Interviewer: What is the target, and where does the binder sit?

Designer: It is a RusA-like Holliday junction resolvase from Alphaproteobacteria, possibly one domain of the protein. A nanobody is modelled against a helix and neighboring strands. Every structure and effect here is a prediction, with no binding measurements behind it.

Interviewer: The target sequence is: MTITLLGEPKSTSHIYHYHCKFGRPAGYMTAAGKALKEDYQWQARSQWSGPPLAGPLCVEVTLFFGTRRKADIDNFNKLWADALTGIAYEDDSQIERLTIVKGYDKARPRVEVALSPLVG

The starting nanobody, numbered sequentially, is: EVQLVESGGGLVQPGGSLRLSCAASGSSVSSHPNAWYRQAPGKGRELVAGIFTDGGTKYADSVKGRFTISRDNAKNTLYLQMNSLRPEDTAVYYCAFYIYDTSLRLYLAYWGQGTLVTVSS

Computed backbone of the complex, before any changes:
């Protein structure tokens, strides 16, 4: 099962702002990050039929960047994972195997998320 | 060939209302998910409202309760009713259709040219 999220992949530091003060919540989304999450959620719900997947999951994500540049690909996964919660799965802790692939597509920057049950 | 033409933008005072239209040809508004996006100067494009093929809707939190997305299948037109407008709603508004491309095995977005909405006293 594959979900396509159109748009340039954005890093965690681009979409979350950390606000660490004595016992207060450590972070929250910026307004720009919230807008990106809402966009991803709308796209995912447009593609997903049926209930969220149950049980342990194997996920392959391909990050298609619009430019050929260095990127720390481990920093680009919080948004799609949060956006798919309640749509493709109930909790991202269900992801027990994650493969991250870096790609390039100038015409159609996007995130492709392939989900399958972990069976063995 | 999918073509989308937005209209209905303009200058309006805070608290006012506008209705945007998106006339579609080459695809039916009832056959695909449709959405309104907006882009303010110096900012990225953001979702405003979406309507799924089955008629269900999603709104950005910033417009919930003030904006209504709808469609008229007979006129093949997508609408955005905007009430209680605020200066932060100032943007170019775009309609988009999401159509599955079987050869690419992904959804593609088709966009109109945009219509400018300015909310200013």
């Amino acid at each position: 099962m594959t979900i396509t999220l159109l748009g340039e992949p954005k890093s965690t530091s681009h979409i979350y702002h950390y606000h660490c003060k004595f016992g207060r919540p450590a972070g929250y989304m910026t307004a720009a990050g919230k807008a990106l999450k809402e966009d991803y959620q709308w796209q995912a719900r447009s593609q997903w039929s049926g209930p969220p997947l149950a049980g342990p999951l194997c996920v392959e994500v391909t990050l298609f960047f619009g430019t050929r540049r260095k990127a720390d690909i481990d920093n680009f996964n919080k948004l799609w994972a949060d956006a798919l919660t309640g749509i493709a799965y109930e909790d991202d802790s269900q992801i027990e195997r994650l493969t991250i692939v870096k790609g390039y597509d100038k015409a159609r920057p996007r995130v492709e998320v392939a989900l399958s049950p972990l069976v063995g | 060939e999918v073509q989308l033409v937005e209209s209905g933008g303009g200058l309006v005072q805070p608290g006012g209302s506008l209705r945007l239209s998106c006339a579609a040809s080459g695809s039916s508004v009832s056959s695909h998910p449709n959405a309104w996006y907006r882009q303010a100067p110096g900012k990225g494009r953001e979702l405003v409202a979406g309507i799924f093929t089955d008629g269900g809707t999603k709104y950005a939190d910033s417009v919930k309760g003030r904006f209504t997305i709808s469609r008229d299948n007979a006129k093949n037109t997508l609408y955005l009713q905007m009430n209680s407008l605020r200066p932060e709603d100032t943007a170019v508004y775009y309609c988009a259709f999401y159509i599955y491309d079987t050869s690419l095995r992904l959804y593609l977005a088709y966009w109109g040219q945009g219509t400018l909405v300015t909310v200013s006293s």

How do they meet?

Designer: The target's helical Trp42 is surrounded by binder Pro33, Ala35, Leu47, Phe52, Lys58 and Tyr98. In the framework, Tyr37 hydrogen-bonds to target Asp39, and Asp61 forms a salt bridge with target Lys34. CDR3 reaches the target's Leu6, Arg108 and Arg110.

Interviewer: What happens with the binder mutations F52Q, L104E and L108E?

Designer: The design is computed to be unfavorable. In CDR2, Gln52 gains a hydrogen bond to target Ser46 but drops phenylalanine's contact with target Arg45. Glu108 forms a salt bridge with target Arg108, while Glu104 finds no steady partner. The polar gains apparently fail to repay the lost packing.

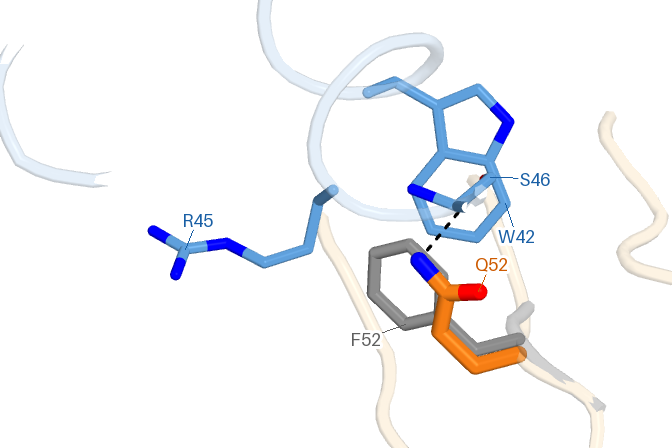
F52Q beside target Trp42, Arg45 and Ser46, with the old side chain gray, the new orange and target residues blue. In every panel, a dashed line is a polar contact in that particular model; only those that persist from model to model count as bonds in the text.

Interviewer: And Y98L, L104F and Y107N, all in CDR3?

Designer: These are computed to be strongly unfavorable, leaving no reliable pose. Tyr98 originally touches target Leu6, Trp42 and Gln43, and Tyr107 meets target Gln47. Both rings go at once, so the cause is unclear.

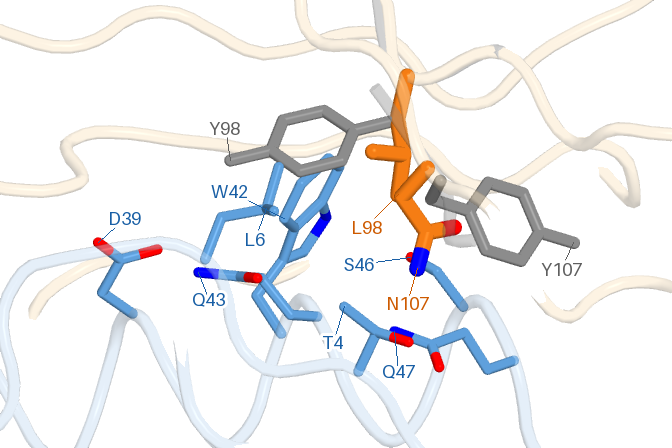
Y98L and Y107N overlaid on the parent pose, near target Trp42 and Gln47.

Interviewer: What about G50T, I51L and L106W?

Designer: This set is computed to be very unfavorable, and its placement is uncertain. Gly50 and Ile51 only graze target Trp42, while Leu106 rests on target Arg110. Added bulk at 50 or 106 might crowd the interface.

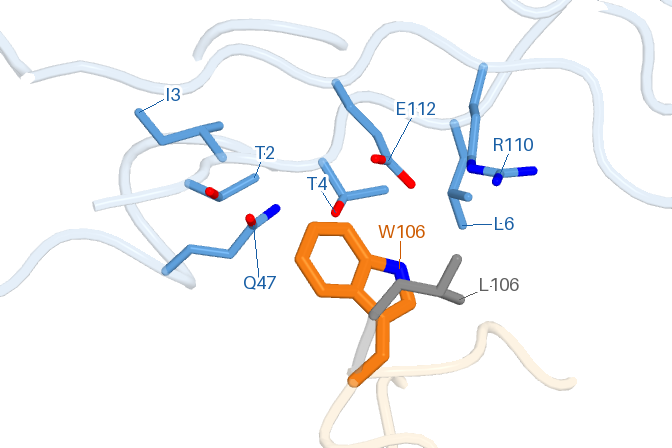
L106W overlaid on the parent pose, near target Thr4, Arg110 and Glu112.

Interviewer: S28T, K58F and Y98L?

Designer: Together they are computed to be favorable, giving a new parent sequence. Phe58 keeps lysine's contacts with target Glu38 and Trp42 and adds Gln41, plausibly because a ring offers a broader packing surface. Leu98 retains only target Trp42, and position 28 still has no steady contact. Since Y98L appears here too, it alone cannot explain the earlier loss.

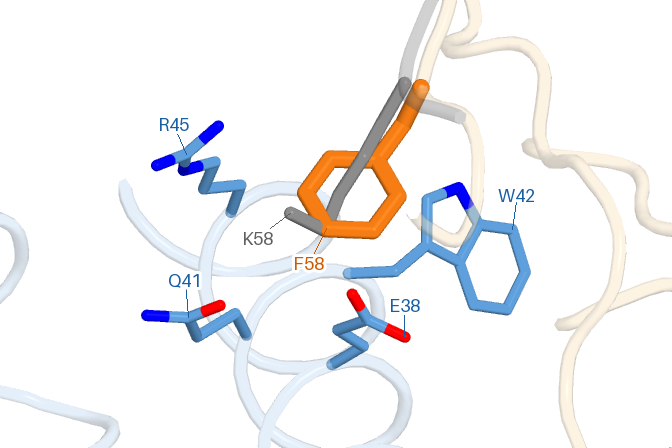
K58F beside target Glu38, Gln41 and Trp42.

Interviewer: How do G50I and F52L fare?

Designer: The pair is computed to be strongly unfavorable, with no dependable pose. A branched side chain replaces glycine beside target Trp42, and the ring covering target Trp42, Arg45 and Ser46 disappears. Either could matter.

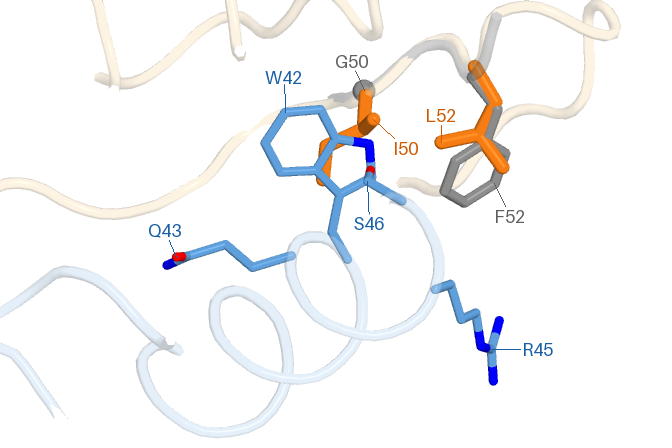
F52L and G50I overlaid on the parent pose, near target Trp42, Arg45 and Ser46.

Interviewer: G50R with L98I?

Designer: That is also computed to be highly unfavorable, and the complex is poorly defined. Both positions border target Trp42, where arginine may lack room and isoleucine may fit differently from leucine.

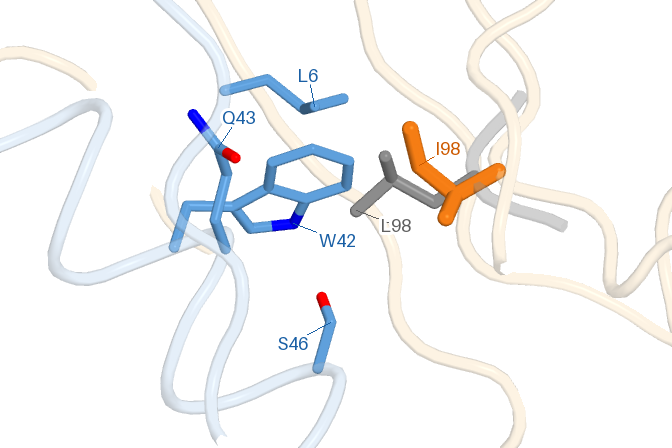
L98I overlaid on the parent pose, near target Leu6 and Trp42.

Interviewer: What do G50A, F58T and L108T do?

Designer: Their effect is computed to be very unfavorable. Ala50 does pack against target Trp42, but Thr58 gives up the ring's contacts and merely brushes target Arg45. Binder Asp61 loses its backbone hydrogen bond to target Glu38, while position 108 stays peripheral. Lost packing at 58 is a plausible cause.

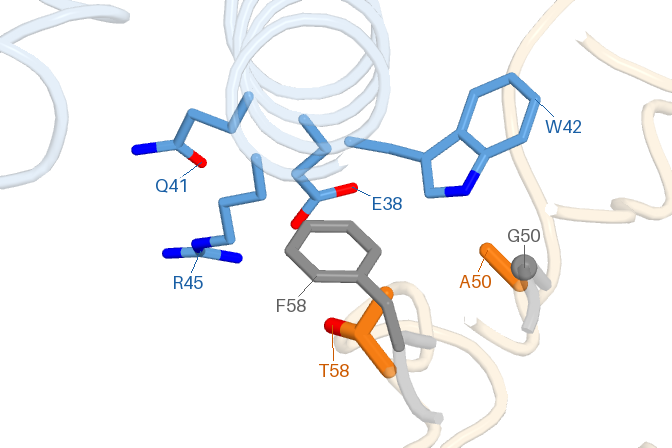
F58T and G50A beside target Glu38, Gln41, Trp42 and Arg45.

Interviewer: And F58N, L106I and A109D?

Designer: The combination is computed to be strongly unfavorable and yields no trustworthy pose. It removes the ring at 58, reshapes a leucine lying against target Glu112, and puts a charge near hydrophobic target Leu6, which could be costly.

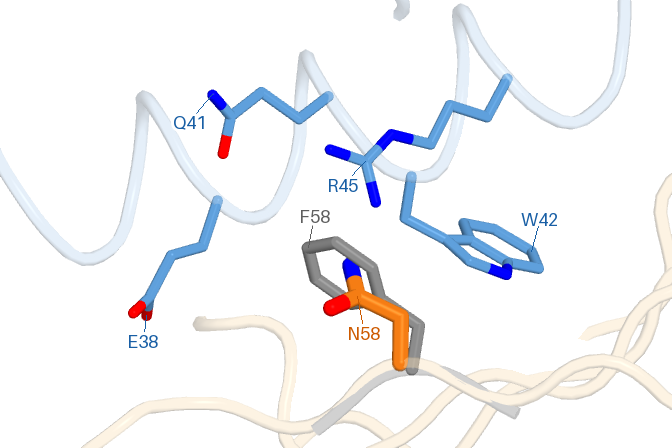
F58N overlaid on the parent pose, near target Glu38, Gln41 and Trp42.

Interviewer: G50Q, F52L and F58L?

Designer: These are computed to be highly unfavorable, with the placement unresolved. Both CDR2 rings flanking target Trp42 become leucines, so hydrophobicity alone may be insufficient, though Gln50 could equally be responsible.

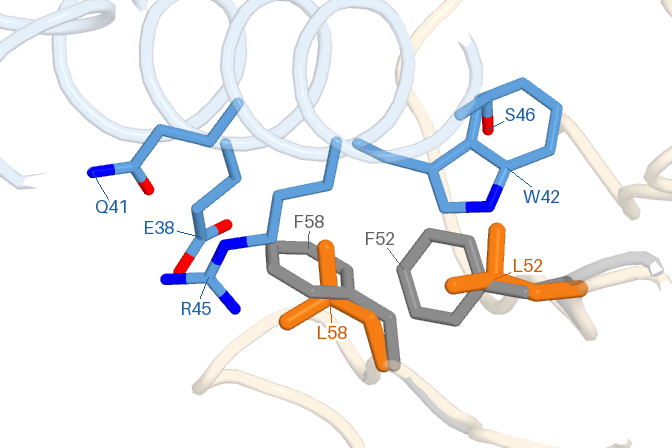
F58L and F52L overlaid on the parent pose, around target Trp42.

Interviewer: How about P33A, L106F and A109M?

Designer: This design is computed to be favorable and becomes the parent sequence. Phe106 trades target Glu112 for Thr4, Arg108 and Arg110, and aromatic rings often pack well against arginine. Where alanine only skims target Leu6, Met109 reaches Leu6, Trp42 and Gln43, the residues binder Tyr98 covers at the start. Ala33 loses target Ser46, but the CDR3 gains probably outweigh that.

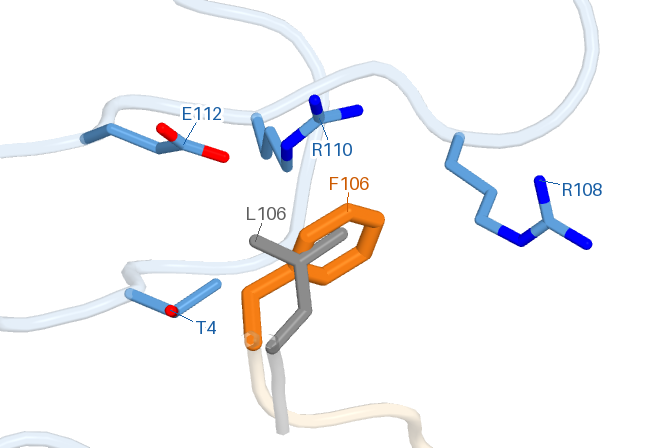
L106F beside target Thr4, Arg108, Arg110 and Glu112.

Interviewer: Then A33P and I51M?

Designer: The pair is computed to be favorable, and both join the parent sequence. Restored in CDR1, proline touches target Ser46 as well as Trp42 and may stiffen the loop. Met51 grazes target Trp42 just as isoleucine does, so contacts don't reveal its contribution.

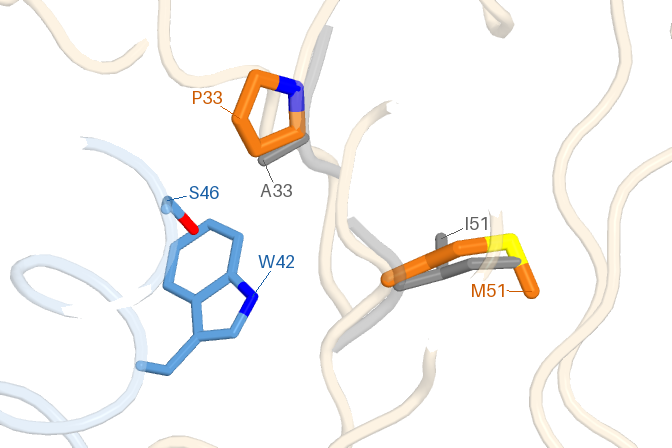
A33P and I51M beside target Trp42 and Ser46.

Interviewer: P33L, F52Y and F106L?

Designer: They are computed to be very unfavorable, without a credible pose. Positions 33 and 52 both lie against target Trp42 and Ser46, where larger side chains may not fit, and 106 loses its ring beside the target's arginines.

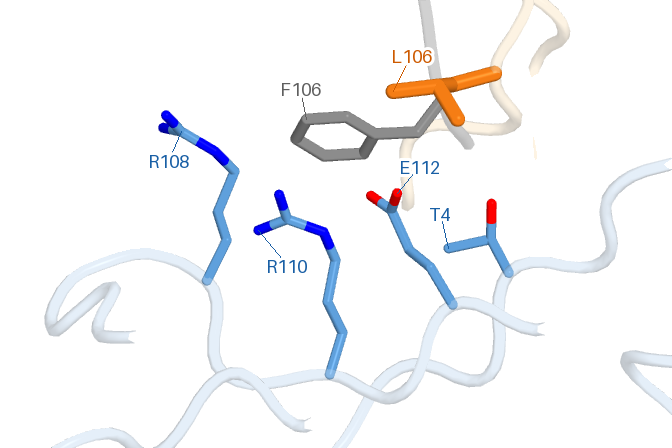
F106L overlaid on the parent pose, near target Thr4, Arg108 and Arg110.

Interviewer: What about M51I, F52L and F106L?

Designer: The result is computed to be strongly unfavorable. Position 51 stays marginal, but Leu52 keeps only target Ser46, and Leu106 just brushes the residues phenylalanine covers. Binder Tyr107 also loses a contact with target Thr4. Leucine seems too small to replace these rings.

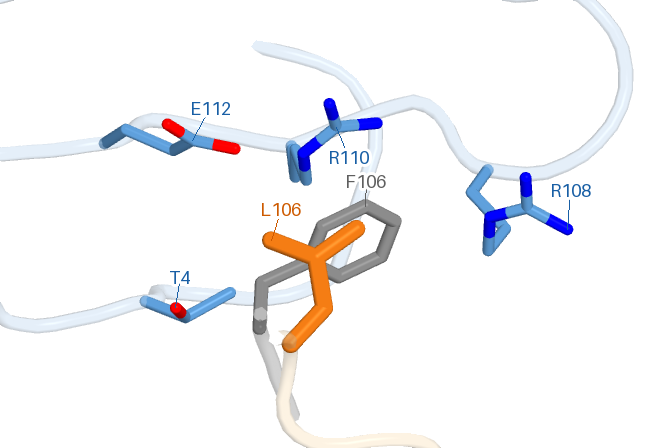
F106L beside target Thr4, Arg108, Arg110 and Glu112.

Interviewer: G50T, F58W and F106Y?

Designer: This trio is computed to be highly unfavorable, and no pose is convincing. Aromatic character survives, but all three residues grow, two of them beside target Trp42, which suggests crowding.

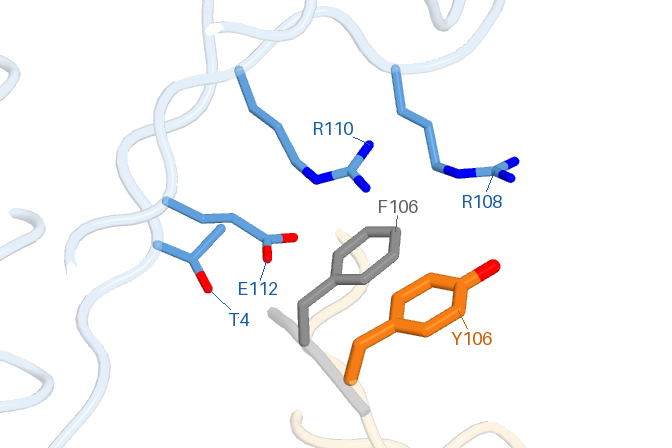
F106Y overlaid on the parent pose, near target Thr4, Arg108 and Arg110.

Interviewer: And P33V, F106N and L108Q?

Designer: Here the change is computed to be very unfavorable, with uncertain placement. Two hydrophobic residues touching target Arg108 turn polar, and the proline against target Trp42 goes. Both patches may lose packing.

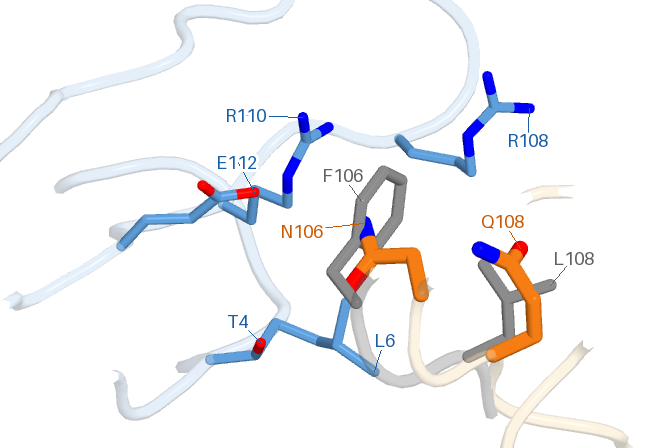
F106N and L108Q overlaid on the parent pose, near target Arg108 and Arg110.

Interviewer: G50E, F58P and L104P?

Designer: These are computed to be strongly unfavorable and give no reliable complex. A charge arrives beside target Trp42, the ring at 58 is lost, and the prolines could distort the binder's backbone.

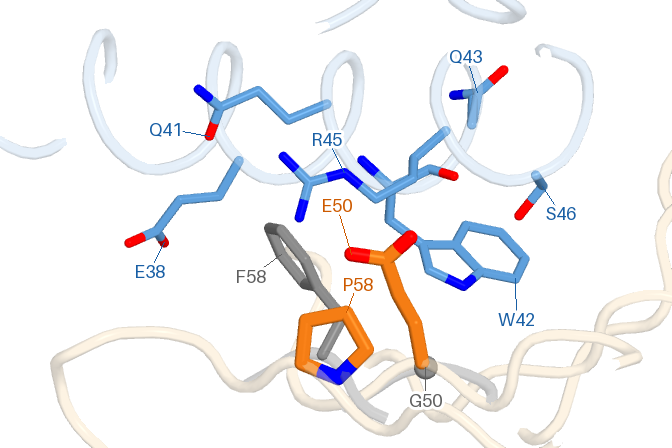
F58P and G50E overlaid on the parent pose, near target Glu38, Gln41 and Trp42.

Interviewer: F52T with F106Y?

Designer: That design is computed to be unfavorable. Tyr106 preserves phenylalanine's contacts, but Thr52 only skims target Arg45 and Ser46, and both it and binder Pro33 lose target Trp42. This points toward position 52.

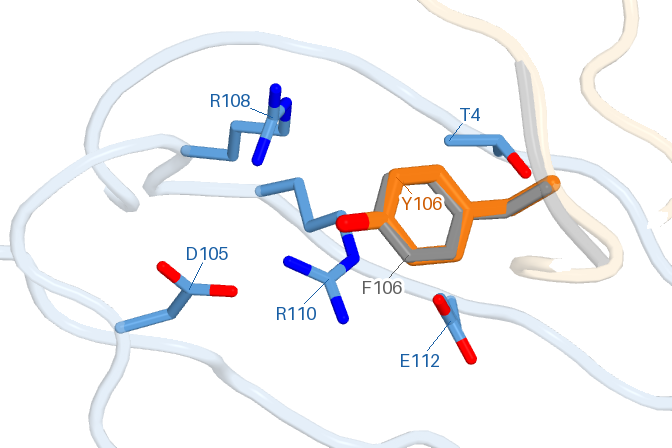
F106Y beside target Thr4, Arg108 and Arg110.

Interviewer: Which design is best overall?

Designer: The one carrying S28T, I51M, K58F, Y98L, L106F and A109M. It is computed to be far more favorable than the start, with a confidently predicted interface. Its sequence is: EVQLVESGGGLVQPGGSLRLSCAASGSTVSSHPNAWYRQAPGKGRELVAGMFTDGGTFYADSVKGRFTISRDNAKNTLYLQMNSLRPEDTAVYYCAFLIYDTSLRFYLMYWGQGTLVTVSS

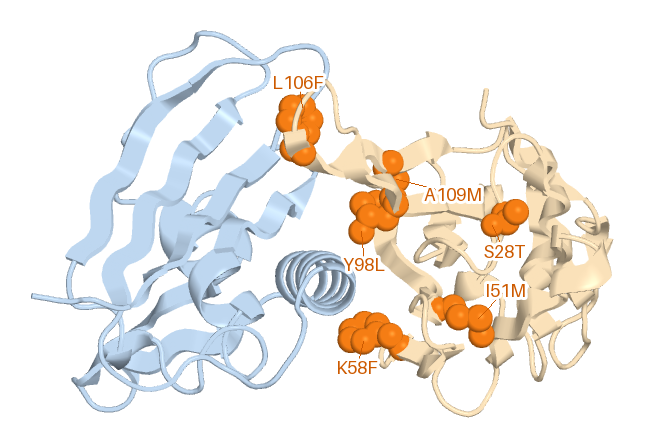
The final complex, target pale blue and binder pale orange, with side chains that differ from the start as orange spheres.

Interviewer: So what does this target want from a binder?

Designer: The predictions favor a snug hydrophobic enclosure of target Trp42, built from binder Pro33, Phe52, Phe58, Leu98 and Met109, with Ala35 and Leu47 alongside. They also favor an aromatic ring at 106 against target Thr4, Arg108 and Arg110. Binder Tyr37 and Asp61 retain their polar links to target Asp39 and Lys34.

They argue against smaller or polar replacements for the three phenylalanines, and against replacing Gly50: every design that does so is computed to be strongly unfavorable. Mutations always come in groups, so each preference is an inference, but broad packing appears to matter more here than an extra hydrogen bond or salt bridge.